A tyrosine on one of the target's strands sits where the binder's second and third loops meet, in a site of hydrophobic side chains mixed with lysines. The target is an immunoglobulin domain-containing protein from Marmota monax, possibly just one domain of it, and the binder is a nanobody.

Target sequence: MLLQASAEEVLEGESLFLRCHGWRNWKIKKVIYYKDDMALKYSYKNQVFSITNASLNDSGSYFCKGLLQKQPCVSEPLRITVIKGELVREKEIVHSRERREDI

Starting nanobody: QVQLQESGGGLVQAGGSLRLSCAASGRTGSLVIMGWFRQAPGKEREFVAAVNLLEGSTYYADSVKGRFTISRDNAKNTVFLQMNSLKPEDTAVYYCAGSDLLGDIDDPEYYQYWGKGTQVTVSS

Modelled complex:
């Protein structure tokens, strides 16, 4: 079972989207999203968890738990970092160069 | 590790009211559900009420709907059971229960943490 994120680095004030995903397209039910071992959001039918207007406090280690055919499953943790606007401006310039090199 | 402690049990006349409290302590930030079960002498433990701590949804056994209300504080560390219009059939030991997993709401096997129970006695 995997936690998927729209990005691992998110600009302050932007949105972060998280989705718990099971193997073999099996449906996951009663999904709970966690940050730093604190429960944040419940989703009965595994809807996308959205954090709008992300703040620096939304940085952390995220994972999900759920039921796969009544069996408890837990995802591997995923680190999410929310970046300040000033840092983003400098980092965007560097990222653009790195992305072109990585292609 | 979560510890649950009930309070507010006692003796009450039929038609009366009691308010039970359950205080959670320890690593309470992982909790996703808290609720109440009860066990009368010679009976199996039965579901009474529960609250989803993340979205606020409440659940009730049919036998208590309209008479009992479950609620919680803003910190989500304490849940309350307001019991109105009490009947002698409500006499039982009331157990607080909680979990960091949301299974079947009325199935005690999905609850990881349990209080020691508080006696509620409803006299005729």
């Amino acid at each position: 079972m995997l936690l998927q994120a729209s990005a691992e680095e998110v600009l302050e004030g932007e949105s972060l989207f998280l989705r718990c995903h099971g193997w073999r397209n099996w449906k996951i039910k009663k999904v709970i999203y966690y940050k730093d071992d604190m429960a944040l959001k419940y989703s009965y039918k595994n809807q996308v968890f959205s954090i709008t207007n992300a703040s620096l406090n939304d940085s952390g280690s995220y994972f999900c738990k759920g039921l796969l055919q009544k069996q408890p499953c837990v995802s591997e943790p995923l680190r999410i970092t929310v970046i300040k606007g000033e840092l983003v401006r400098e980092k965007e310039i560097v990222h653009s160069r790195e992305r072109r090199e990585d292609i | 590790q979560v510890q649950l402690q009930e309070s507010g049990g006692g003796l009450v006349q039929a038609g009366g009211s009691l308010r039970l409290s359950c205080a959670a302590s320890g690593r309470t930030g992982s909790l996703v559900i808290m609720g109440w079960f009860r066990q009368a002498p010679g009976k199996e433990r039965e579901f009474v009420a529960a609250v989803n701590l993340l979205e606020g949804s409440t659940y009730y056994a049919d036998s208590v709907k309209g008479r009992f209300t479950i609620s919680r504080d803003n910190a989500k560390n304490t849940v309350f059971l307001q019991m109105n219009s009490l009947k002698p059939e409500d006499t039982a030991v009331y157990y607080c229960a909680g979990s960091d997993l949301l299974g079947d709401i009325d199935d005690p096997e999905y609850y990881q943490y349990w209080g020691k129970g508080t006696q509620v006695t409803v006299s005729s």

Every structure and change in binding described here is a prediction, and none has been measured. Residues are numbered sequentially along each chain, not by an antibody scheme.

The tyrosine is target Tyr42. The nanobody approaches this site with its binding loops, CDR1, CDR2 and CDR3. Each candidate below is made by mutating the template, meaning the best nanobody so far.

What happens with phenylalanine in place of both Val32 and Tyr110? Val32, in CDR1, rests against target Ile32, while Tyr110, in CDR3, grazes target Lys70. Predicted binding is reduced, and the model cannot place the candidate reliably. A ring may be too bulky for the valine's space, though the loss of the tyrosine hydroxyl could also matter.

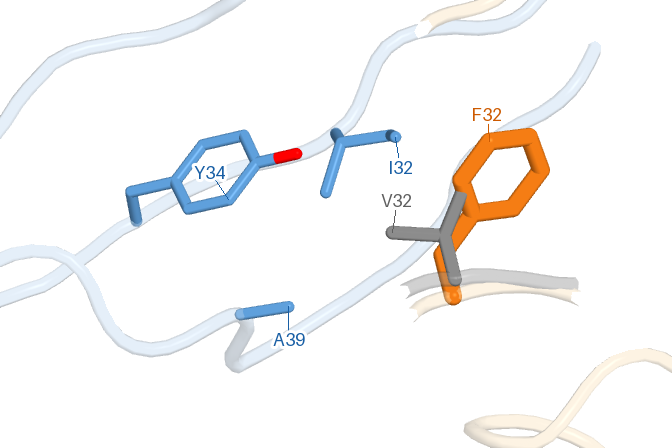
Phenylalanine in place of Val32, with target Ile32, Tyr34 and Ala39; in close-ups, old side chains are gray, new ones orange and target residues blue. Only one of the repeated predictions is pictured each time, with dashes for its possible hydrogen bonds; the text follows the consensus of the predictions, so the two can differ.

How does the nanobody fare with leucine in place of Val32 and glycine in place of Leu54? The valine meets target Ile32, and Leu54, in CDR2, lies across target Ala39, Lys41 and Tyr42. This candidate is inferior by the score and has no dependable docking. Glycine removes an entire hydrophobic side chain, a plausible cost that cannot be separated from the change at position 32.

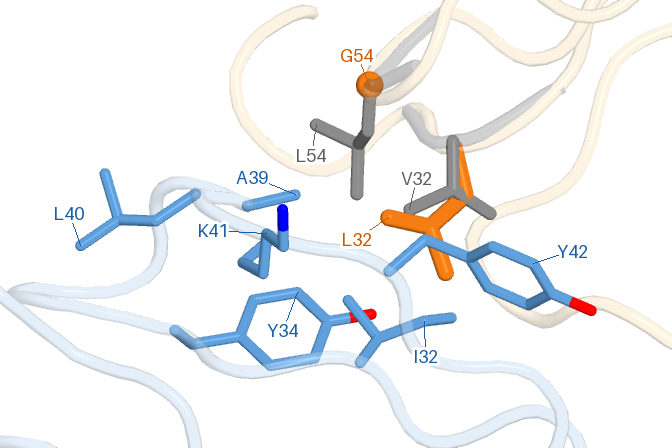
Glycine in place of Leu54 and leucine in place of Val32, overlaid on the template's pose near target Ile32, Ala39, Lys41 and Tyr42.

What about histidine in place of Leu31? This CDR1 leucine only brushes target Ala39. Predicted affinity decreases, and the arrangement of the complex becomes uncertain. So faint a contact does not explain the loss; perhaps the leucine helps shape its own loop.

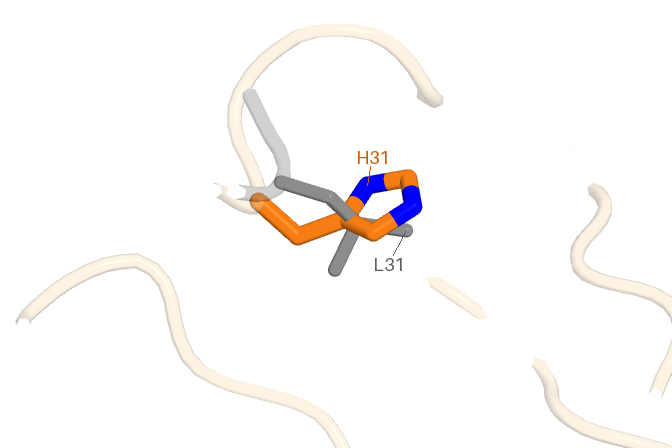
Histidine in place of Leu31, with no target residue near enough to draw.

What follows from tyrosine in place of Asp100? This CDR3 aspartate forms a salt bridge with target Lys65, and its backbone hydrogen-bonds to target Tyr34. The mutation is computed to be unfavorable, with no trustworthy structure to inspect. A large ring may not fit where the backbone runs so close to the target.

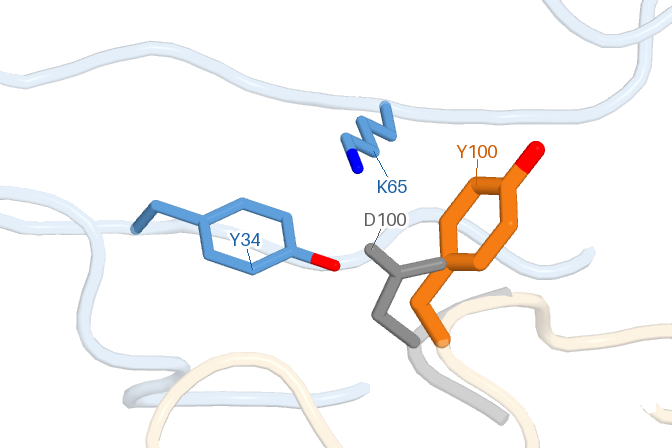
Tyrosine in place of Asp100, overlaid on the template's pose beside target Tyr34 and Lys65.

How does the model respond to glutamine in place of Asp104 and phenylalanine in place of Tyr110? In CDR3, Asp104 pairs with the charges of target Lys30 and Lys70, and Tyr110 lightly touches the latter. The candidate is less likely to bind, by the model, and its position is unresolved. Neutral glutamine cannot form salt bridges, which is a likely cause, although neither mutation is tested alone.

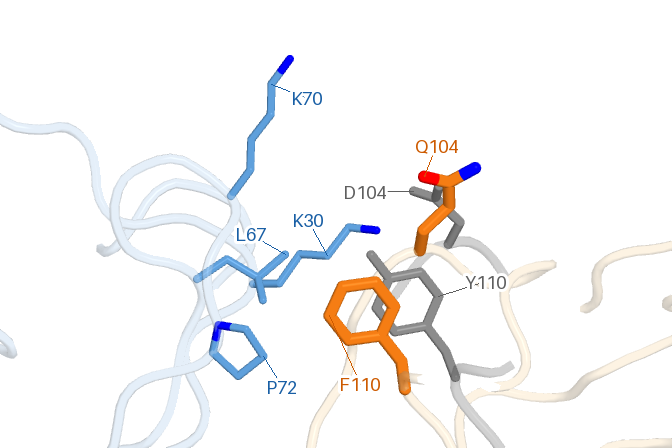
Glutamine in place of Asp104 and phenylalanine in place of Tyr110, with target Lys30, Leu67, Lys70 and Pro72.

What if methionine in place of Gly29 accompanies phenylalanine in place of Tyr110? Gly29, in CDR1, makes a backbone-to-backbone hydrogen bond with target Ala39, and Tyr110 skims target Lys70. Predicted binding is reduced, and no clear complex emerges. Glycine permits close approaches and backbone angles that other residues resist, so methionine may disturb that bond. The other mutation may share the blame.

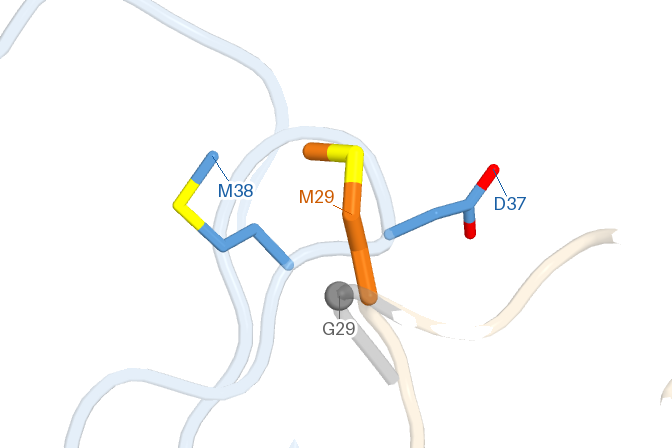
Methionine in place of Gly29, near target Asp37 and Met38.

What comes of valine in place of Leu54 and glycine in place of Tyr110? The leucine covers target Ala39, Lys41 and Tyr42, while the tyrosine just reaches target Lys70. The pair is computed to be unfavorable, leaving the binding geometry in doubt. Valine may be too short for the leucine's patch, and glycine may loosen CDR3.

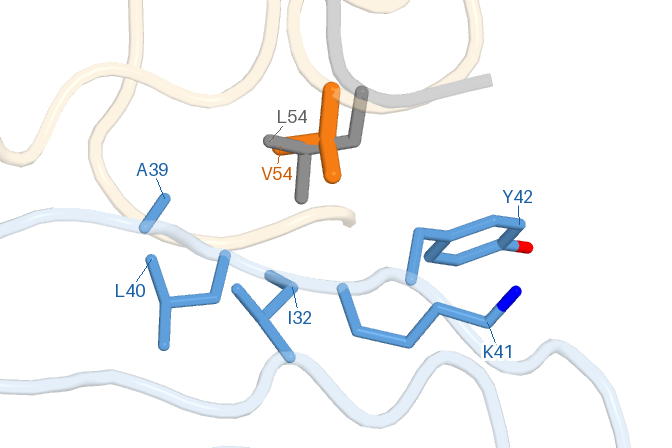
Valine in place of Leu54, with target Ile32, Ala39, Lys41 and Tyr42.

What is the effect of glutamate in place of Asp100 and glutamine in place of Gly103? Asp100 bonds to target Tyr34 and Lys65, and the backbone of Gly103, also in CDR3, hydrogen-bonds to target Lys30. Predicted affinity decreases, and the new contacts cannot be read reliably. Glutamate preserves the charge, so its extra length or the added bulk at position 103 may be responsible.

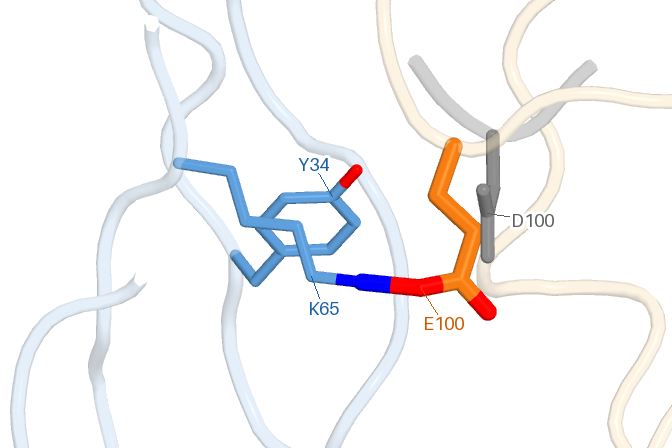
Glutamate in place of Asp100, with target Tyr34 and Lys65.

How do isoleucine in place of Leu102 and proline in place of Gly103 compare with the template? Leu102, in CDR3, sits against target Lys30 and Tyr42, next to the glycine's hydrogen bond with that lysine. Predicted binding is essentially unchanged, and the starting design remains the template. Isoleucine keeps the leucine's partners, but proline only grazes target Lys30, and binder Leu101 loses touch with target Leu67. The loop seems to tolerate some adjustment here, though the contacts do not show what offsets these losses.

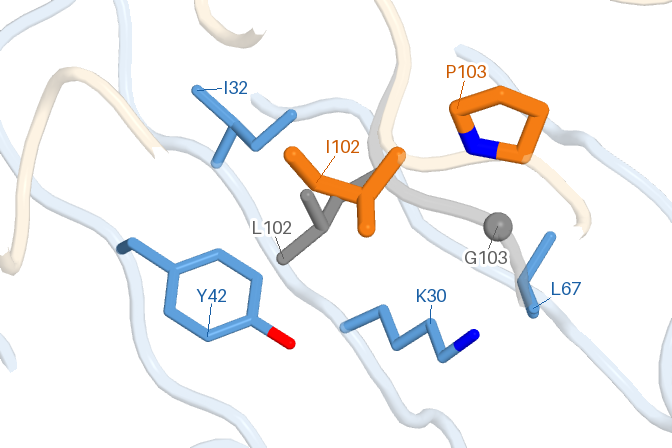
Isoleucine in place of Leu102 and proline in place of Gly103, with target Lys30, Ile32, Tyr42 and Leu67.

What results from threonine in place of Leu31 and glutamate in place of Leu54? Leu31 has a glancing contact with target Ala39, whereas Leu54 presses against target Ala39, Lys41 and Tyr42. By the score, this candidate is inferior, and it lacks a settled orientation. Both mutations trade a hydrophobic side chain for a polar one, which probably costs packing at the interface or within the loops.

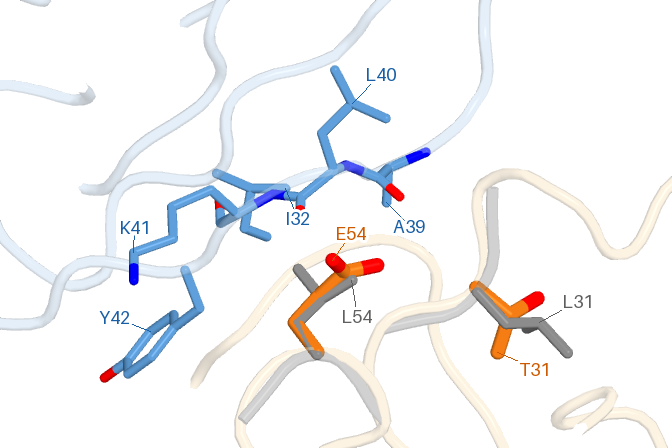
Threonine in place of Leu31 and glutamate in place of Leu54, overlaid on the template's pose near target Ala39, Lys41 and Tyr42.

What about serine in place of Asp100 and glutamate in place of Gln112? The aspartate has its salt bridge to target Lys65 and its backbone bond to target Tyr34; Gln112, later in CDR3, has no lasting target contact. Predicted binding is improved, and both mutations enter the template. Ser100 keeps the backbone bond and hydrogen-bonds to target Lys65, suggesting that a small polar group suffices without a charge. Glu112 also stays clear of the target, but it restores the loop's negative charge near a lysine-rich site, so either mutation could contribute.

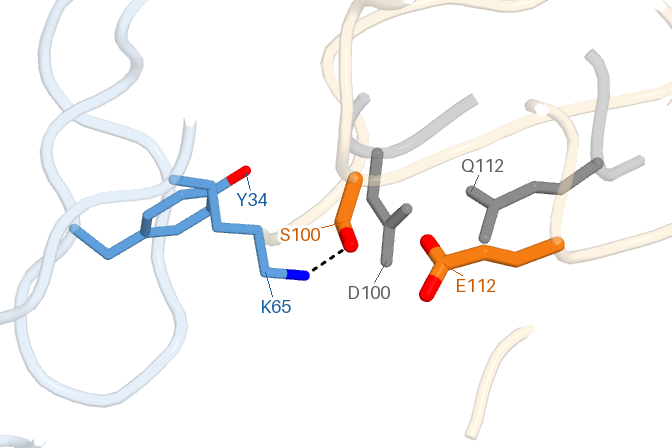
Serine in place of Asp100 and glutamate in place of Gln112, with target Tyr34 and Lys65.

How does this template take aspartate in place of Val32 and proline in place of Glu55? Val32 contacts target Ile32, and Glu55, in CDR2, leans on target Tyr42. Predicted affinity decreases sharply, and the model finds no convincing fit. Burying a charge against isoleucine is probably costly, and proline may also distort CDR2.

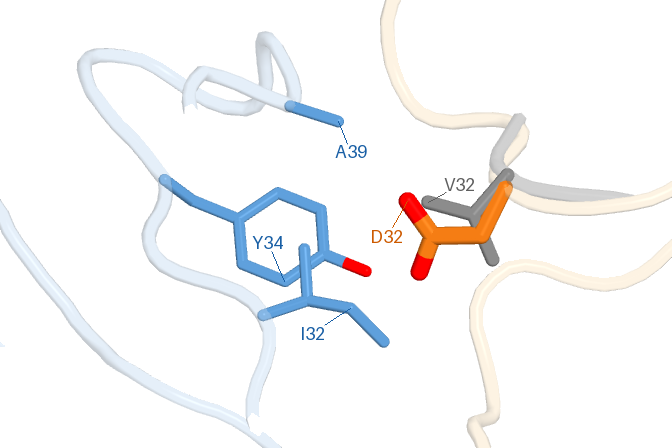
Aspartate in place of Val32, overlaid on the template's pose near target Ile32, Tyr34 and Ala39.

What happens with tyrosine in place of Gly29 and glycine in place of Leu101? Gly29 bonds to the backbone of target Ala39, and in this template Leu101, in CDR3, rests on target Pro72. By the model, the candidate is far less likely to bind, and its placement is unreliable. It may suffer from crowding in CDR1, a gap left in CDR3, or both.

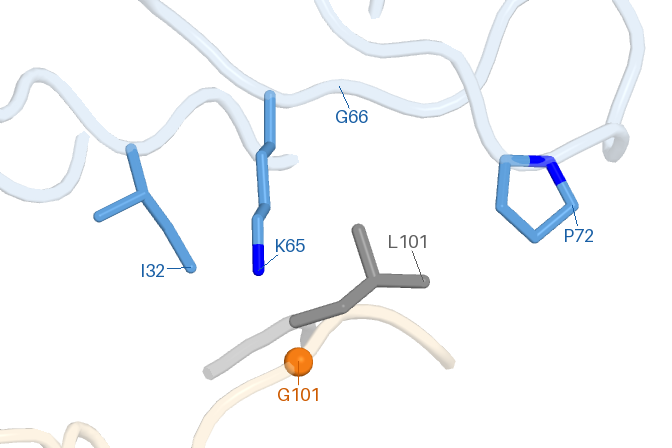
Glycine in place of Leu101, with target Ile32, Lys65, Gly66 and Pro72.

What does alanine do in place of both Gly29 and Ser100? The glycine hydrogen-bonds to target Ala39, and the serine to target Tyr34 and Lys65. The combination is computed to be strongly unfavorable and yields no well-defined complex. Alanine lacks the serine's hydroxyl, and even a methyl group may be too much at position 29. The two effects cannot be told apart here.

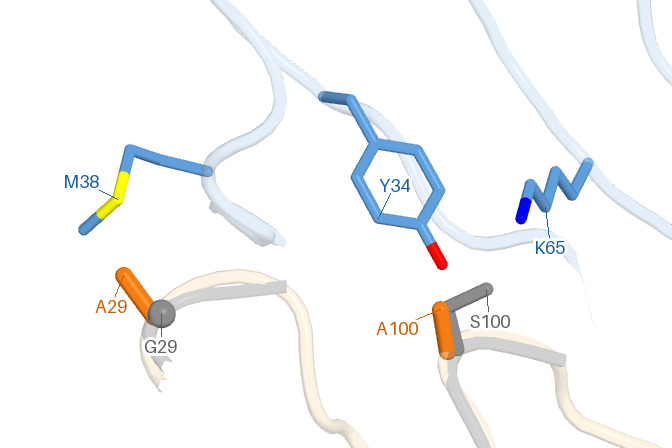
Alanine in place of Gly29 and Ser100, overlaid on the template's pose near target Tyr34, Met38 and Lys65.

What follows from methionine in place of Ser30? This CDR1 serine makes only light contact with target Tyr34, Asp37 and Ala39. Predicted affinity increases, and the candidate becomes the template. Met30 lies against target Tyr34 and Asp37, and binder Arg27 now meets that aspartate too. The gain belongs to this one mutation, probably because a long, flexible side chain covers surface that serine could scarcely reach.

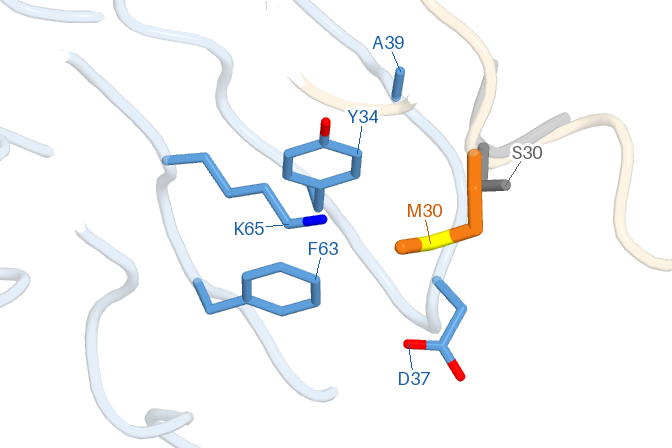
Methionine in place of Ser30, with target Tyr34, Asp37, Ala39, Phe63 and Lys65.

How does the nanobody fare with tyrosine in place of Met30 and serine in place of Leu101? Met30 contacts target Tyr34 and Asp37, while Leu101 now nestles among target Lys65, Gly66, Leu67 and Pro72. The candidate is inferior by the score. Tyr30 keeps the methionine's partners and adds a hydrogen bond to target Asp37, but binder Arg27 loses its contact there. Ser101 merely brushes target Ile32 and Lys65. The lost packing, especially the leucine's, plausibly outweighs the new bond.

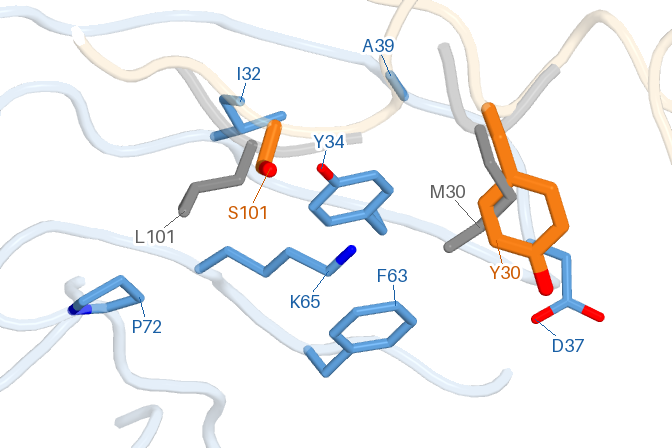
Tyrosine in place of Met30 and serine in place of Leu101, with target Ile32, Tyr34, Asp37, Lys65 and Pro72.

What does glutamate in place of Leu54 do on its own? The leucine still spans target Ala39, Lys41 and Tyr42. Predicted binding is greatly reduced, with no credible docking. Although a nearby lysine might seem to invite an acid, this position appears to need hydrophobic contact, perhaps including the carbon chain of that lysine.

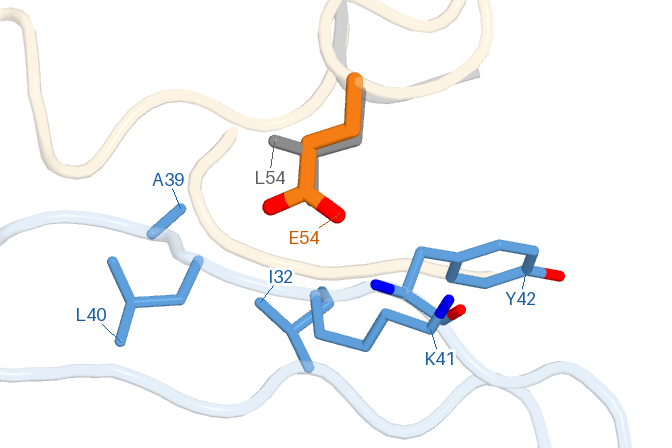
Glutamate in place of Leu54, overlaid on the template's pose near target Ala39, Lys41 and Tyr42.

What comes of phenylalanine in place of Asn52 and asparagine in place of Gly56? Both sit in CDR2, where Asn52 hardly reaches target Tyr42 and Gly56 has no consistent target partner. Predicted affinity increases greatly, and both mutations join the template. Phe52 settles against target Ile32 and Tyr42, and binder Leu54 gains contact with that isoleucine. A fuller hydrophobic cluster is the likely reason, although Asn56, which makes no steady contact with the target, could help through the loop's shape.

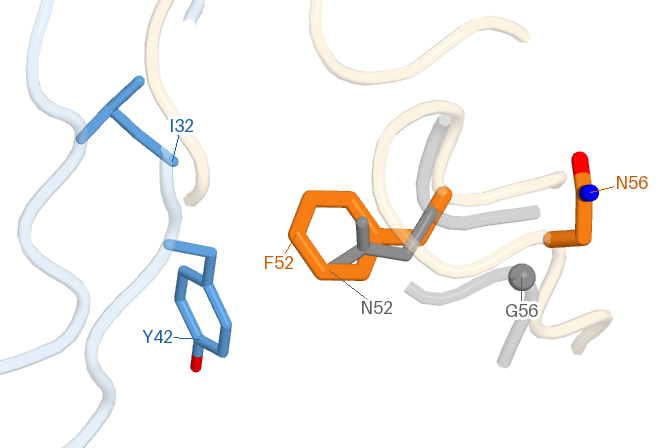
Phenylalanine in place of Asn52 and asparagine in place of Gly56, with target Ile32 and Tyr42.

What is the effect of tyrosine in place of Leu54 and valine in place of Leu102? Leu54 now touches target Ile32, Ala39, Lys41 and Tyr42, and Leu102 lies against target Lys30 and Tyr42. This candidate is far inferior by the score, and the model cannot position it with confidence. The larger ring may crowd the cluster, while the shorter valine may leave a gap.

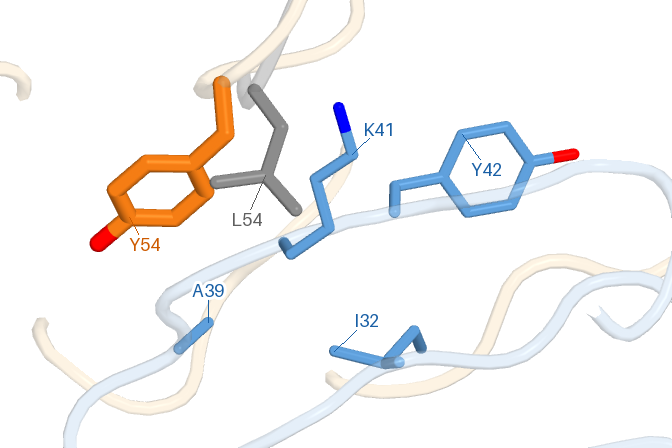
Tyrosine in place of Leu54, with target Ile32, Ala39, Lys41 and Tyr42.

The best design overall carries methionine in place of Ser30, phenylalanine in place of Asn52, asparagine in place of Gly56, serine in place of Asp100 and glutamate in place of Gln112. By the model, it is far more likely to bind than the starting nanobody.

Final sequence: QVQLQESGGGLVQAGGSLRLSCAASGRTGMLVIMGWFRQAPGKEREFVAAVFLLENSTYYADSVKGRFTISRDNAKNTVFLQMNSLKPEDTAVYYCAGSSLLGDIDDPEYYEYWGKGTQVTVSS

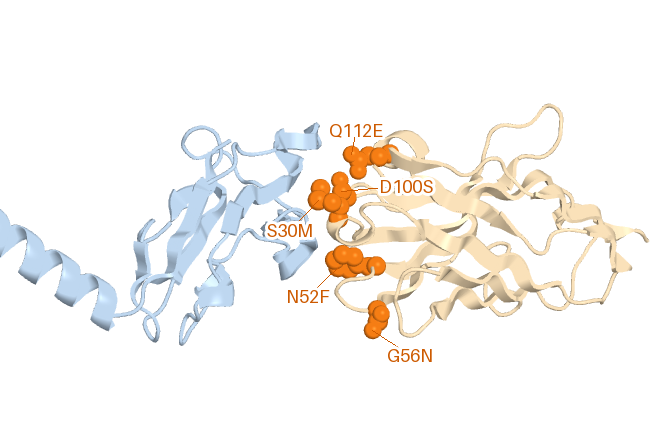
The whole final complex, with the target pale blue, the binder pale orange and the side chains that differ from the start as orange spheres.

Against this target, the predictions favor a closely fitted hydrophobic cluster around target Ile32 and Tyr42, supplied by binder Val32, Phe52, Leu54 and Leu102, with isoleucine apparently tolerated at 102. They also favor a long nonpolar side chain at binder position 30 to cover target Tyr34, and leucine at 101 to fill the patch by target Leu67 and Pro72.

Around that packing, the favored polar contacts come from binder Gly29 against the backbone of target Ala39, a small hydrogen-bonding residue at 100 facing target Lys65, and Asp104 pairing with target Lys30 and Lys70. In the final model, binder Arg27 also forms a salt bridge with target Asp37, while binder Tyr110 bonds to the backbone of target Lys70 and rests on target Pro72.

The clearest things to avoid in the binder, each predicted from a lone mutation, are glutamate at 54, tyrosine at 100 and histidine at 31. Paired mutations argue more tentatively against adding a side chain at 29, enlarging or charging 32, resizing 54, shrinking 101, neutralizing 104 or replacing the tyrosine at 110.